# Reading the swaps in a nanobody against an HxlR-type protein

The target is an HTH hxlR-type domain-containing protein from Bacillota.

Target sequence: MYLNEFDATMKLIQGKWKIMILYELYESKTVRFNELQKYIEKISHKTLTNQLRELEQDQLIQRKIFKEVPPHVEYSLTESGQSMIPVLDVICNWGLEHISHDKIQRLLCNEE

Starting nanobody, numbered sequentially along the chain: QVQLVESGGGMVQPGGSLRLSCAASGFTVRYHRMHWVRRAPGKGPEWVSTIKPLRGRKSYADSVEGRFTISRDNAKNTLYLQMNSLKPEDTALYYCAKEILLPYSFEIDYWGQGTQVTVSS

Predicted structure:
Amino acid sequence: MYLNEFDATMKLIQGKWKIMILYELYESKTVRFNELQKYIEKISHKTLTNQLRELEQDQLIQRKIFKEVPPHVEYSLTESGQSMIPVLDVICNWGLEHISHDKIQRLLCNEE
Amino acid sequence: QVQLVESGGGMVQPGGSLRLSCAASGFTVRYHRMHWVRRAPGKGPEWVSTIKPLRGRKSYADSVEGRFTISRDNAKNTLYLQMNSLKPEDTALYYCAKEILLPYSFEIDYWGQGTQVTVSS
């Protein structure tokens, strides 16, 4: 049970890592666990595992198992997860416009 | 309606430069994987370059790396290909292409009409 629609939405993306994971999946389309960990510097294996589990439970990402030899797992955005990106982009663009860039360590919605 | 219009092609001598443009309408370039693809006379399509959505990570075919630069102007909704140190083998009809916005899909759903680049003395 959530207090309101804002509370419900923010809980889907709250914390240090979930927005970064969602943006990376949108840019890369589909990635393996180790690739995500490499792209999101300084995230521990345990933390990434927990973040991915929560995002999957919230139906923002999906996990696909490829039955090859050896088998591998890839992560991607669901349709719901993809629809969240424009929302996050609006938040990111607001921050770019109103917050001094020298106070921001890493820009997520701008070009590298 | 999705539309892609390429321009900036022409005739140039070897070693010269050209900048191709691809004006897009009906979608936001920033949110899609965008490609440059070329077709030389008598040959099939050859992938040239890709720019990824949002942060715009870029990739290039080995044959053009170091000489060509893909870019975009999000305010103008336009994709670019800066081509430097042109060679006769770069002669081709150049297309911009939009990839389908779906998970696990790597298909092109829209192409432009192309712009001709001719490199000869």
């Amino acid at each position: 049970m959530y207090l309101n629609e804002f509370d419900a939405t923010m809980k889907l993306i709250q914390g240090k890592w979930k927005i970064m994971i969602l943006y990376e999946l949108y840019e890369s389309k589909t990635v393996r666990f180790n690739e995500l960990q490499k792209y999101i510097e300084k995230i521990s294996h345990k933390t990434l595992t927990n973040q991915l589990r929560e995002l999957e439970q919230d139906q923002l990402i999906q996990r696909k198992i490829f039955k090859e030899v050896p088998p591998h797992v890839e992560y991607s955005l669901t349709e719901s997860g993809q629809s969240m990106i424009p929302v996050l982009d609006v938040i990111c663009n607001w921050g770019l416009e109103h917050i001094s860039h020298d106070k921001i360590q890493r820009l997520l919605c701008n070009e590298e | 309606q999705v539309q892609l219009v390429e321009s900036g092609g022409g005739m140039v001598q070897p070693g010269g430069s050209l900048r191709l443009s691809c004006a897009a309408s009906g979608f936001t370039v920033r949110y899609h994987r965008m490609h440059w693809v070329r077709r030389a006379p008598g040959k099939g399509p050859e992938w040239v370059s890709t720019i990824k959505p949002l942060r715009g990570r870029k990739s290039y075919a080995d044959s053009v790396e170091g000489r060509f630069t893909i870019s975009r102007d999000n305010a103008k909704n336009t994709l670019y290909l800066q081509m430097n140190s042109l060679k006769p083998e770069d002669t081709a009809l150049y297309y911009c292409a939009k990839e389908i916005l779906l998970p696990y899909s790597f298909e092109i759903d829209y192409w432009g009409q192309g712009t001709q680049v001719t490199v000869s003395s």

Every structure and outcome here comes from computation, and no affinity has been measured.

## 1. R55Y, R57K, P103Q and Y104L

What happens if the binder takes R55Y and R57K in CDR2, with P103Q and Y104L in CDR3? Predicted affinity is far lower than for the parent sequence, the best design so far. Both arginines originally form salt bridges with target E24 and E27. Binder P103 rests on target Q82, while Y104 lies against target T30 and K64 and hydrogen-bonds to S76. The mutant cannot be placed reliably, and no single swap can be blamed.

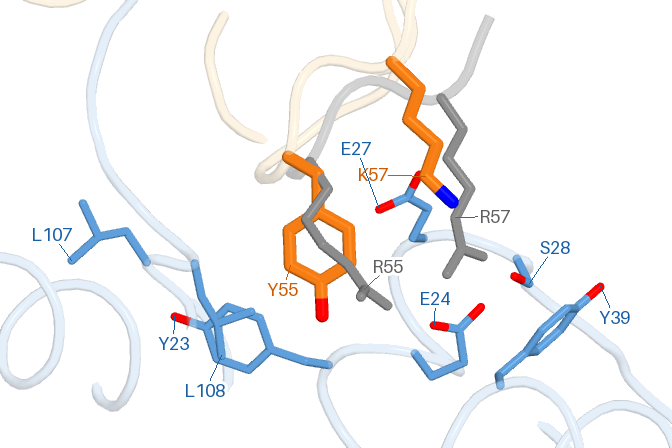
R55Y and R57K, with old side chains gray, new ones orange, and target residues including E24 and E27 blue. These views use one predicted model apiece and draw its polar contacts as dashes; the discussion ignores those that don't recur across predictions.

## 2. Y31K and P53N

How do Y31K in CDR1 and P53N in CDR2 fare? The pair is expected to hurt badly, and its pose is uncertain. In the parent sequence, Y31 lies against target Y26 and hydrogen-bonds to target D89, while P53 touches target Y26 and E27. Replacing two rings with polar side chains may undo that packing.

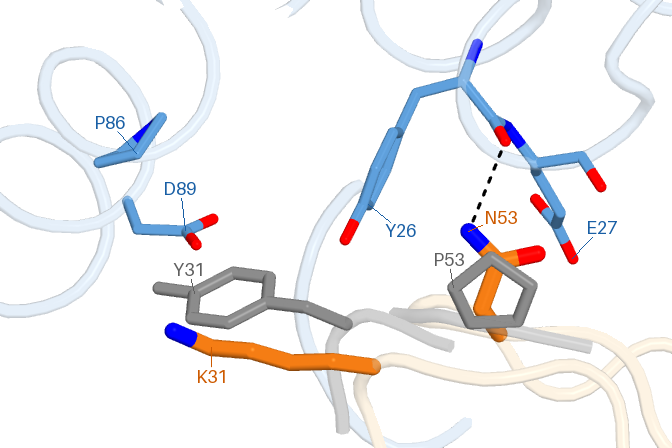
Y31K and P53N beside target Y26, E27, P86 and D89.

## 3. Y31N, R55W, G56T and L102V

What about Y31N, R55W, G56T and L102V together? Predicted affinity falls steeply, leaving no dependable pose. The binder gives up both the ring that meets target Y26 and a charge that pairs with target E24 and E27. These seem likelier costs than changing G56, which only grazes target E27, or L102, which bonds to target K29 through its backbone.

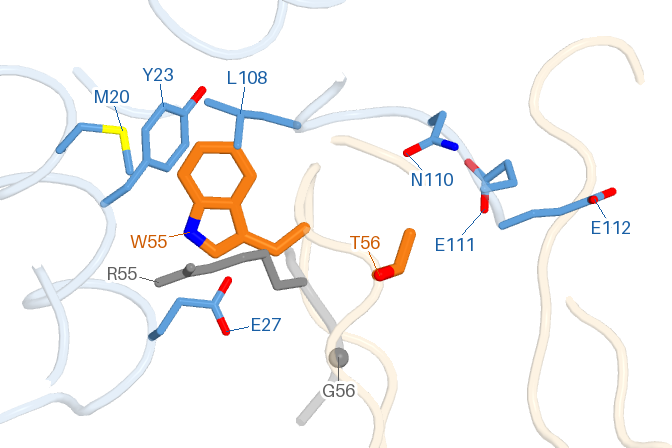
R55W and G56T with target Y23, E27, L108 and E112.

## 4. P53L

Does P53L alone make a difference? It is expected to hurt. Leucine touches target Y26 and E27 just as proline does, so the contacts offer no clear cause. Perhaps this spot has little room for a larger side chain.

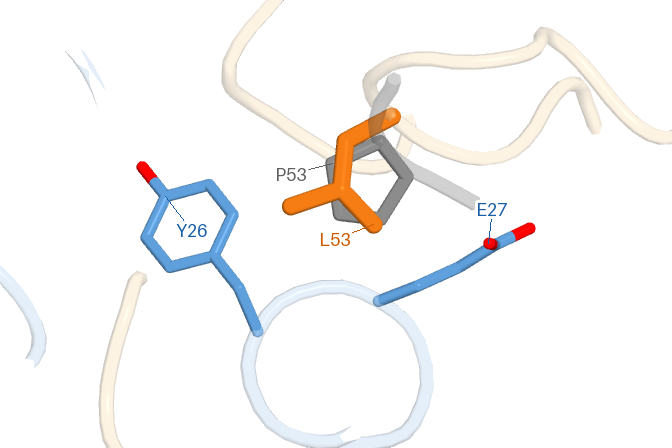
P53L next to target Y26 and E27.

## 5. R30A, Y31F, L54A and I100L

Where do R30A, Y31F, L54A and I100L take us? To a much lower predicted affinity, with no trustworthy placement. In the parent sequence, R30 forms a salt bridge with target D89, Y31 hydrogen-bonds to that same acid, and L54 nestles against target Y23, Y26 and I85. Removing a charge, a hydroxyl and hydrophobic bulk plausibly weakens this whole patch. Binder I100 uses its backbone to reach target K29, which leucine could also do in principle.

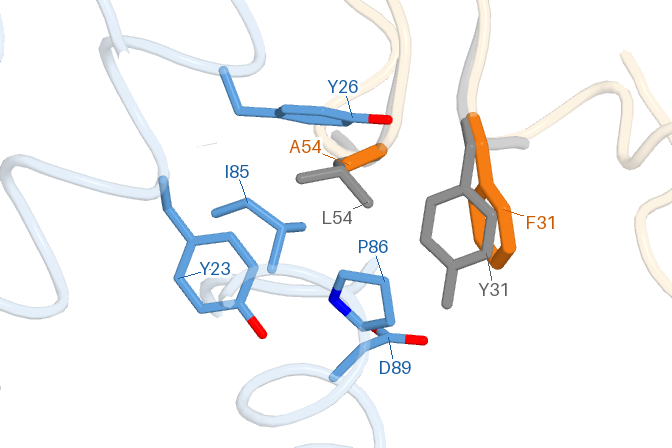
L54A and Y31F laid onto the parent sequence's pose, near target Y23, Y26, I85 and D89.

## 6. F106V

What would you expect from F106V in CDR3? Predicted affinity drops sharply, and the binder's position becomes uncertain. F106 only brushes target K29, so direct contacts do not explain the loss. Valine, branched close to the backbone, might alter the loop's shape.

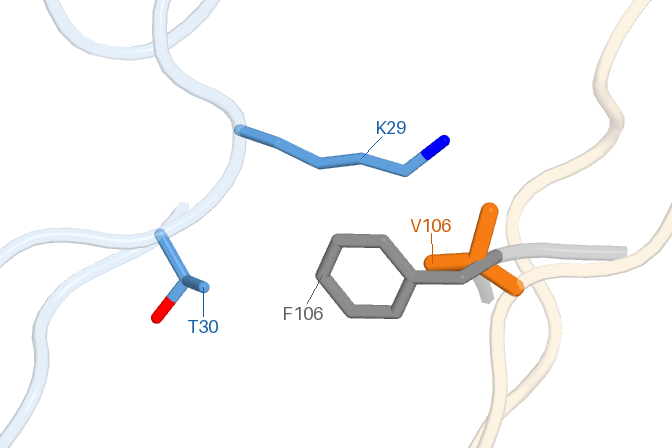
F106V overlaid on the parent sequence's pose, with target K29 and T30.

## 7. L102D

And L102D, in the same loop? This swap is expected to help, and it joins the parent sequence. Aspartate keeps leucine's backbone hydrogen bond to target K29, while binder R55 loses its packing against target L108. An acid may suit the neighborhood of that lysine, although no new salt bridge appears.

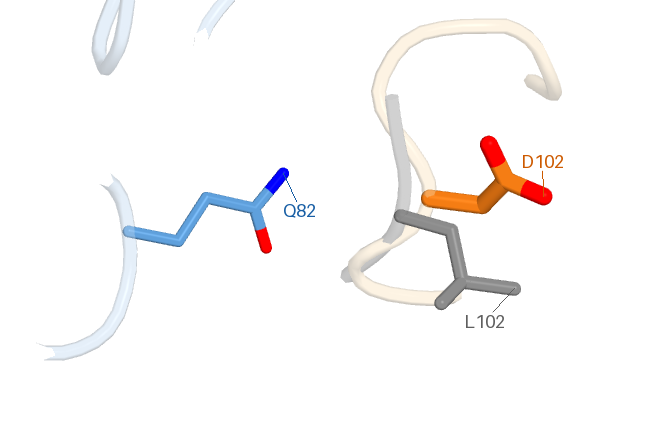
L102D shown with target Q82.

## 8. L54R and R55W

How does CDR2 respond to L54R with R55W? Predicted affinity is far lower, and no convincing pose emerges. Binder L54 had sat among target Y23, Y26, E27 and I85, with R55 pairing with target E24 and E27. The swaps reverse the order of hydrophobic and charged side chains, probably mismatching both surfaces.

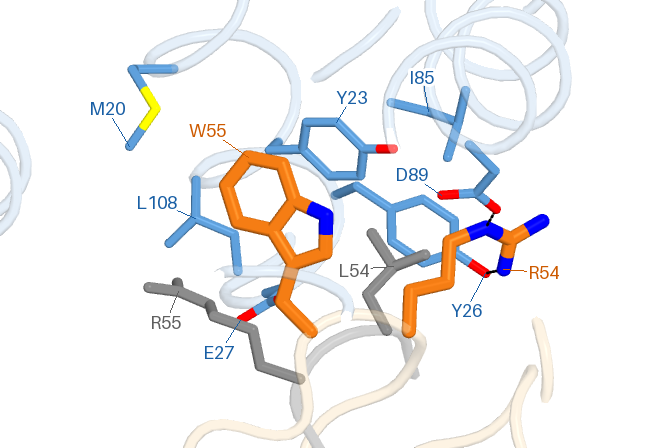
R55W and L54R among target Y23, Y26, E27 and I85.

## 9. L54Q and E99Y

What if we make L54Q and E99Y? Together they are expected to hurt severely. Glutamine brings an amide to the largely hydrophobic site of binder L54, and tyrosine cannot reproduce the salt bridge from E99 to target K29. Either could matter, but the mutant has no reliable pose to inspect.

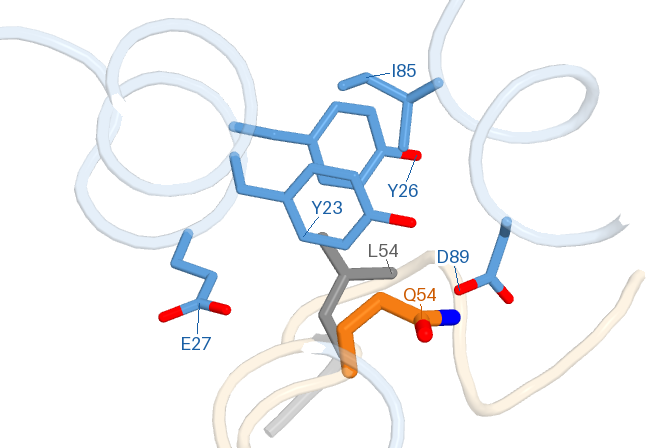
L54Q placed on the parent sequence's pose, near target Y23, Y26 and I85.

## 10. R33N, L54Y, R55H and S105E

Which way do R33N, L54Y, R55H and S105E move predicted affinity? Down, by a wide margin, with the pose unresolved. Removing binder R33 could ease repulsion from target K29, the residue that the S105 backbone also bonds to. Any relief may be outweighed by a bulkier residue facing target Y23 and Y26, and by a mostly neutral histidine facing target E24 and E27.

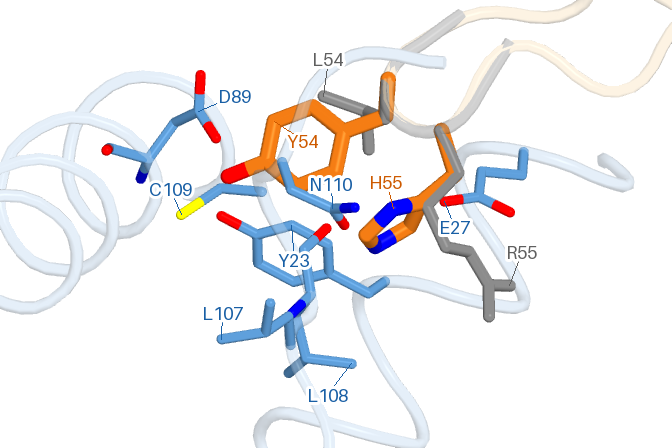
R55H and L54Y superimposed on the parent sequence's pose, with target Y23, E27 and L108.

## 11. P53K

What does P53K do by itself? It is expected to hurt greatly. Proline sits against target Y26 and E27, so you might imagine lysine reaching the acid, yet the mutant finds no credible pose. As with leucine, size may be the difficulty.

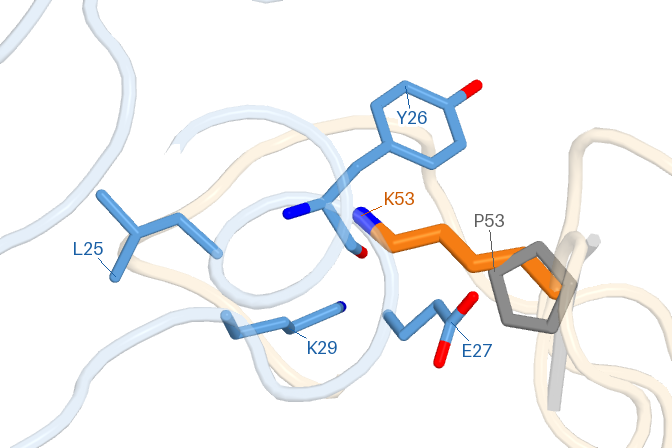
P53K laid onto the parent sequence's pose, beside target Y26, E27 and K29.

## 12. Y31V

How does Y31V compare? Its predicted affinity is lower. Valine preserves the backbone hydrogen bond to target Y26 but loses tyrosine's packing against target Y26, P86 and D89, along with the hydrogen bond to D89. Binder L54 now touches that acid, apparently without compensating. This lone swap suggests that the tyrosine side chain itself contributes.

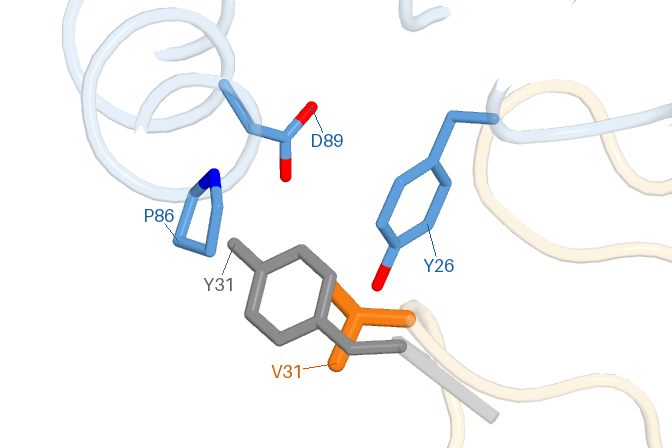
Y31V with target Y26, P86 and D89.

## 13. L101N and F106S

What follows from L101N and F106S in CDR3? Predicted affinity is higher, and both swaps are carried forward alongside D102. Where L101 only skimmed target Y26 and Q82, asparagine hydrogen-bonds to Q82. Where F106 leaned on target K29, serine makes a hydrogen bond. Elsewhere, binder R33 gains packing against K29 and R55 against target L108 and C109, while I100 loses its backbone bond to K29. The new polar contacts may explain the gain, but neither swap is isolated.

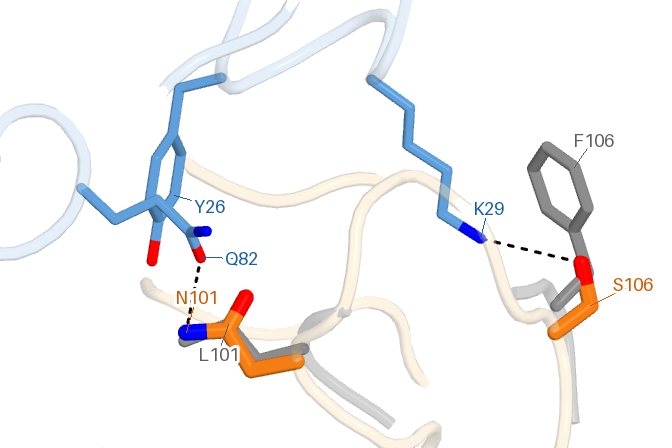
L101N and F106S near target Y26, K29 and Q82.

## 14. Y31R, L54W, R57Q and D102N

What is your guess for Y31R, L54W, R57Q and D102N? The set is expected to hurt heavily, and its placement is unreliable. Before the swaps, Y31 engages target P86 and D89, L54 fits against target Y23, Y26 and I85, and R57 pairs with target E24 and E27. D102 scarcely reaches target K29. Crowding at binder position 54 and lost salt bridges at 57 are both plausible costs.

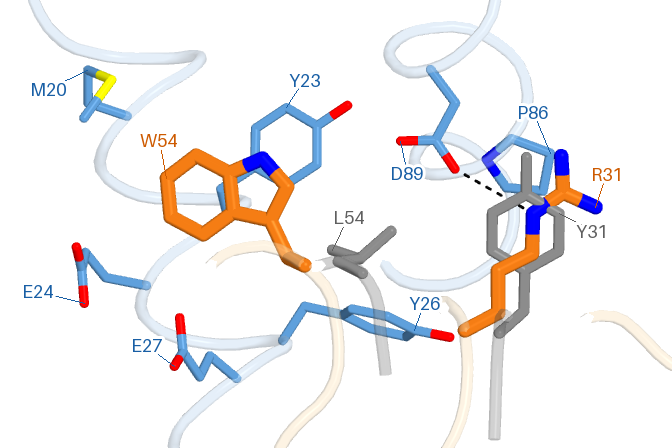
L54W and Y31R amid target Y23, Y26, P86 and D89.

## 15. R55N and N101H

Do R55N and N101H help or hurt? Predicted affinity comes out lower. Binder N55 touches target E27 and makes a backbone hydrogen bond to it, but lacks arginine's salt bridges and its contacts with target L108, C109 and E112. H101 trades the hydrogen bond to target Q82 for packing against target Y26. Binder R30 also exchanges a hydrogen bond for packing at target C109. The fresh contacts seemingly fail to repay the lost ones.

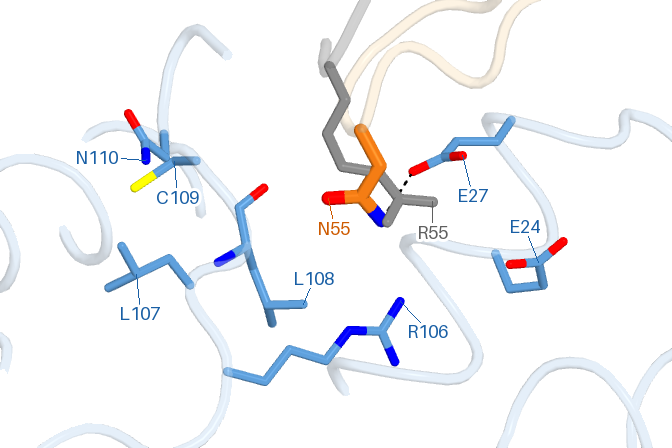
R55N with target E24, E27, L108 and C109.

## 16. R33Y, P53A, N101L and S106D

What comes of R33Y, P53A, N101L and S106D? The combination is expected to help, and all four swaps are kept. Like arginine, Y33 bonds to the backbone of target E27 and lies against target K29, but without a repelling positive charge. Small A53 retains proline's contact with target Y26. The restored L101 rests on target Y26 and Q82 in place of asparagine's hydrogen bond, while D106 loses serine's bond and only grazes K29. Binder R55 gives up its salt bridge to target E24 but escapes the like charge of target R106. Reduced repulsion is a reasonable explanation, though no swap earns individual credit.

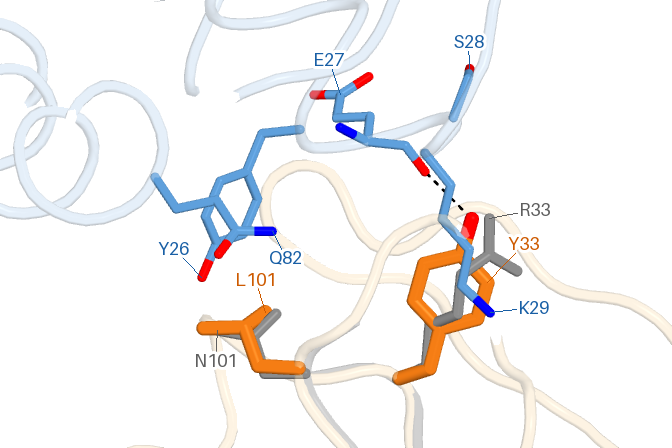
R33Y and N101L beside target Y26, E27, K29 and Q82.

## What does this target want from a binder?

Mutant 16 is the best design overall, with far higher predicted affinity than the start. Its net changes are R33Y, P53A, L102D and F106D.

Final sequence: QVQLVESGGGMVQPGGSLRLSCAASGFTVRYHYMHWVRRAPGKGPEWVSTIKALRGRKSYADSVEGRFTISRDNAKNTLYLQMNSLKPEDTALYYCAKEILDPYSDEIDYWGQGTQVTVSS

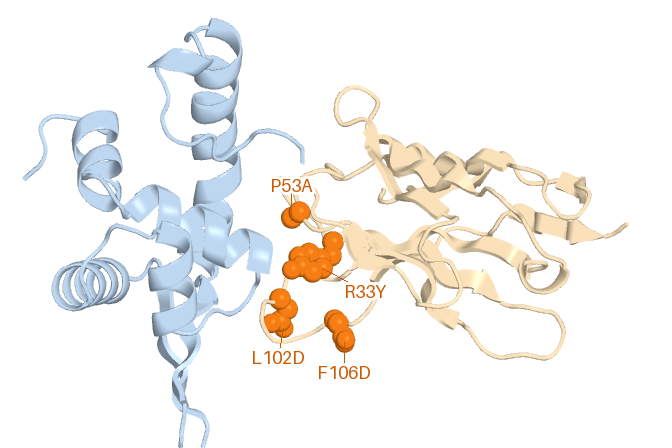
The whole final complex, with the target pale blue, the binder pale orange, and side chains that differ from the start as orange spheres.

In this confidently modelled interface, binder Y31, A53, L54 and L101 gather around target Y26. The predictions favor tyrosine at 31 and a compact residue at 53, avoiding leucine or lysine there. They also favor leucine at 54, although its replacements all come with other swaps.

Around that center, the predictions favor complementary charges. Binder R30 pairs with target D89 and E111, framework R72 with target E111, and R57 with target E24 and E27. Arginine also seems worth keeping at binder position 55, even though it ends up packing against target E27 and L108 without a salt bridge.

Near target K29, the favored binder is neutral or acidic, with Y33, D102, D106 and the salt-bridging E99, while Y104 covers target T30, K64 and S76. The predictions argue against valine at binder position 106, and against combinations that strip away the central packing or the arginines facing the target's acids.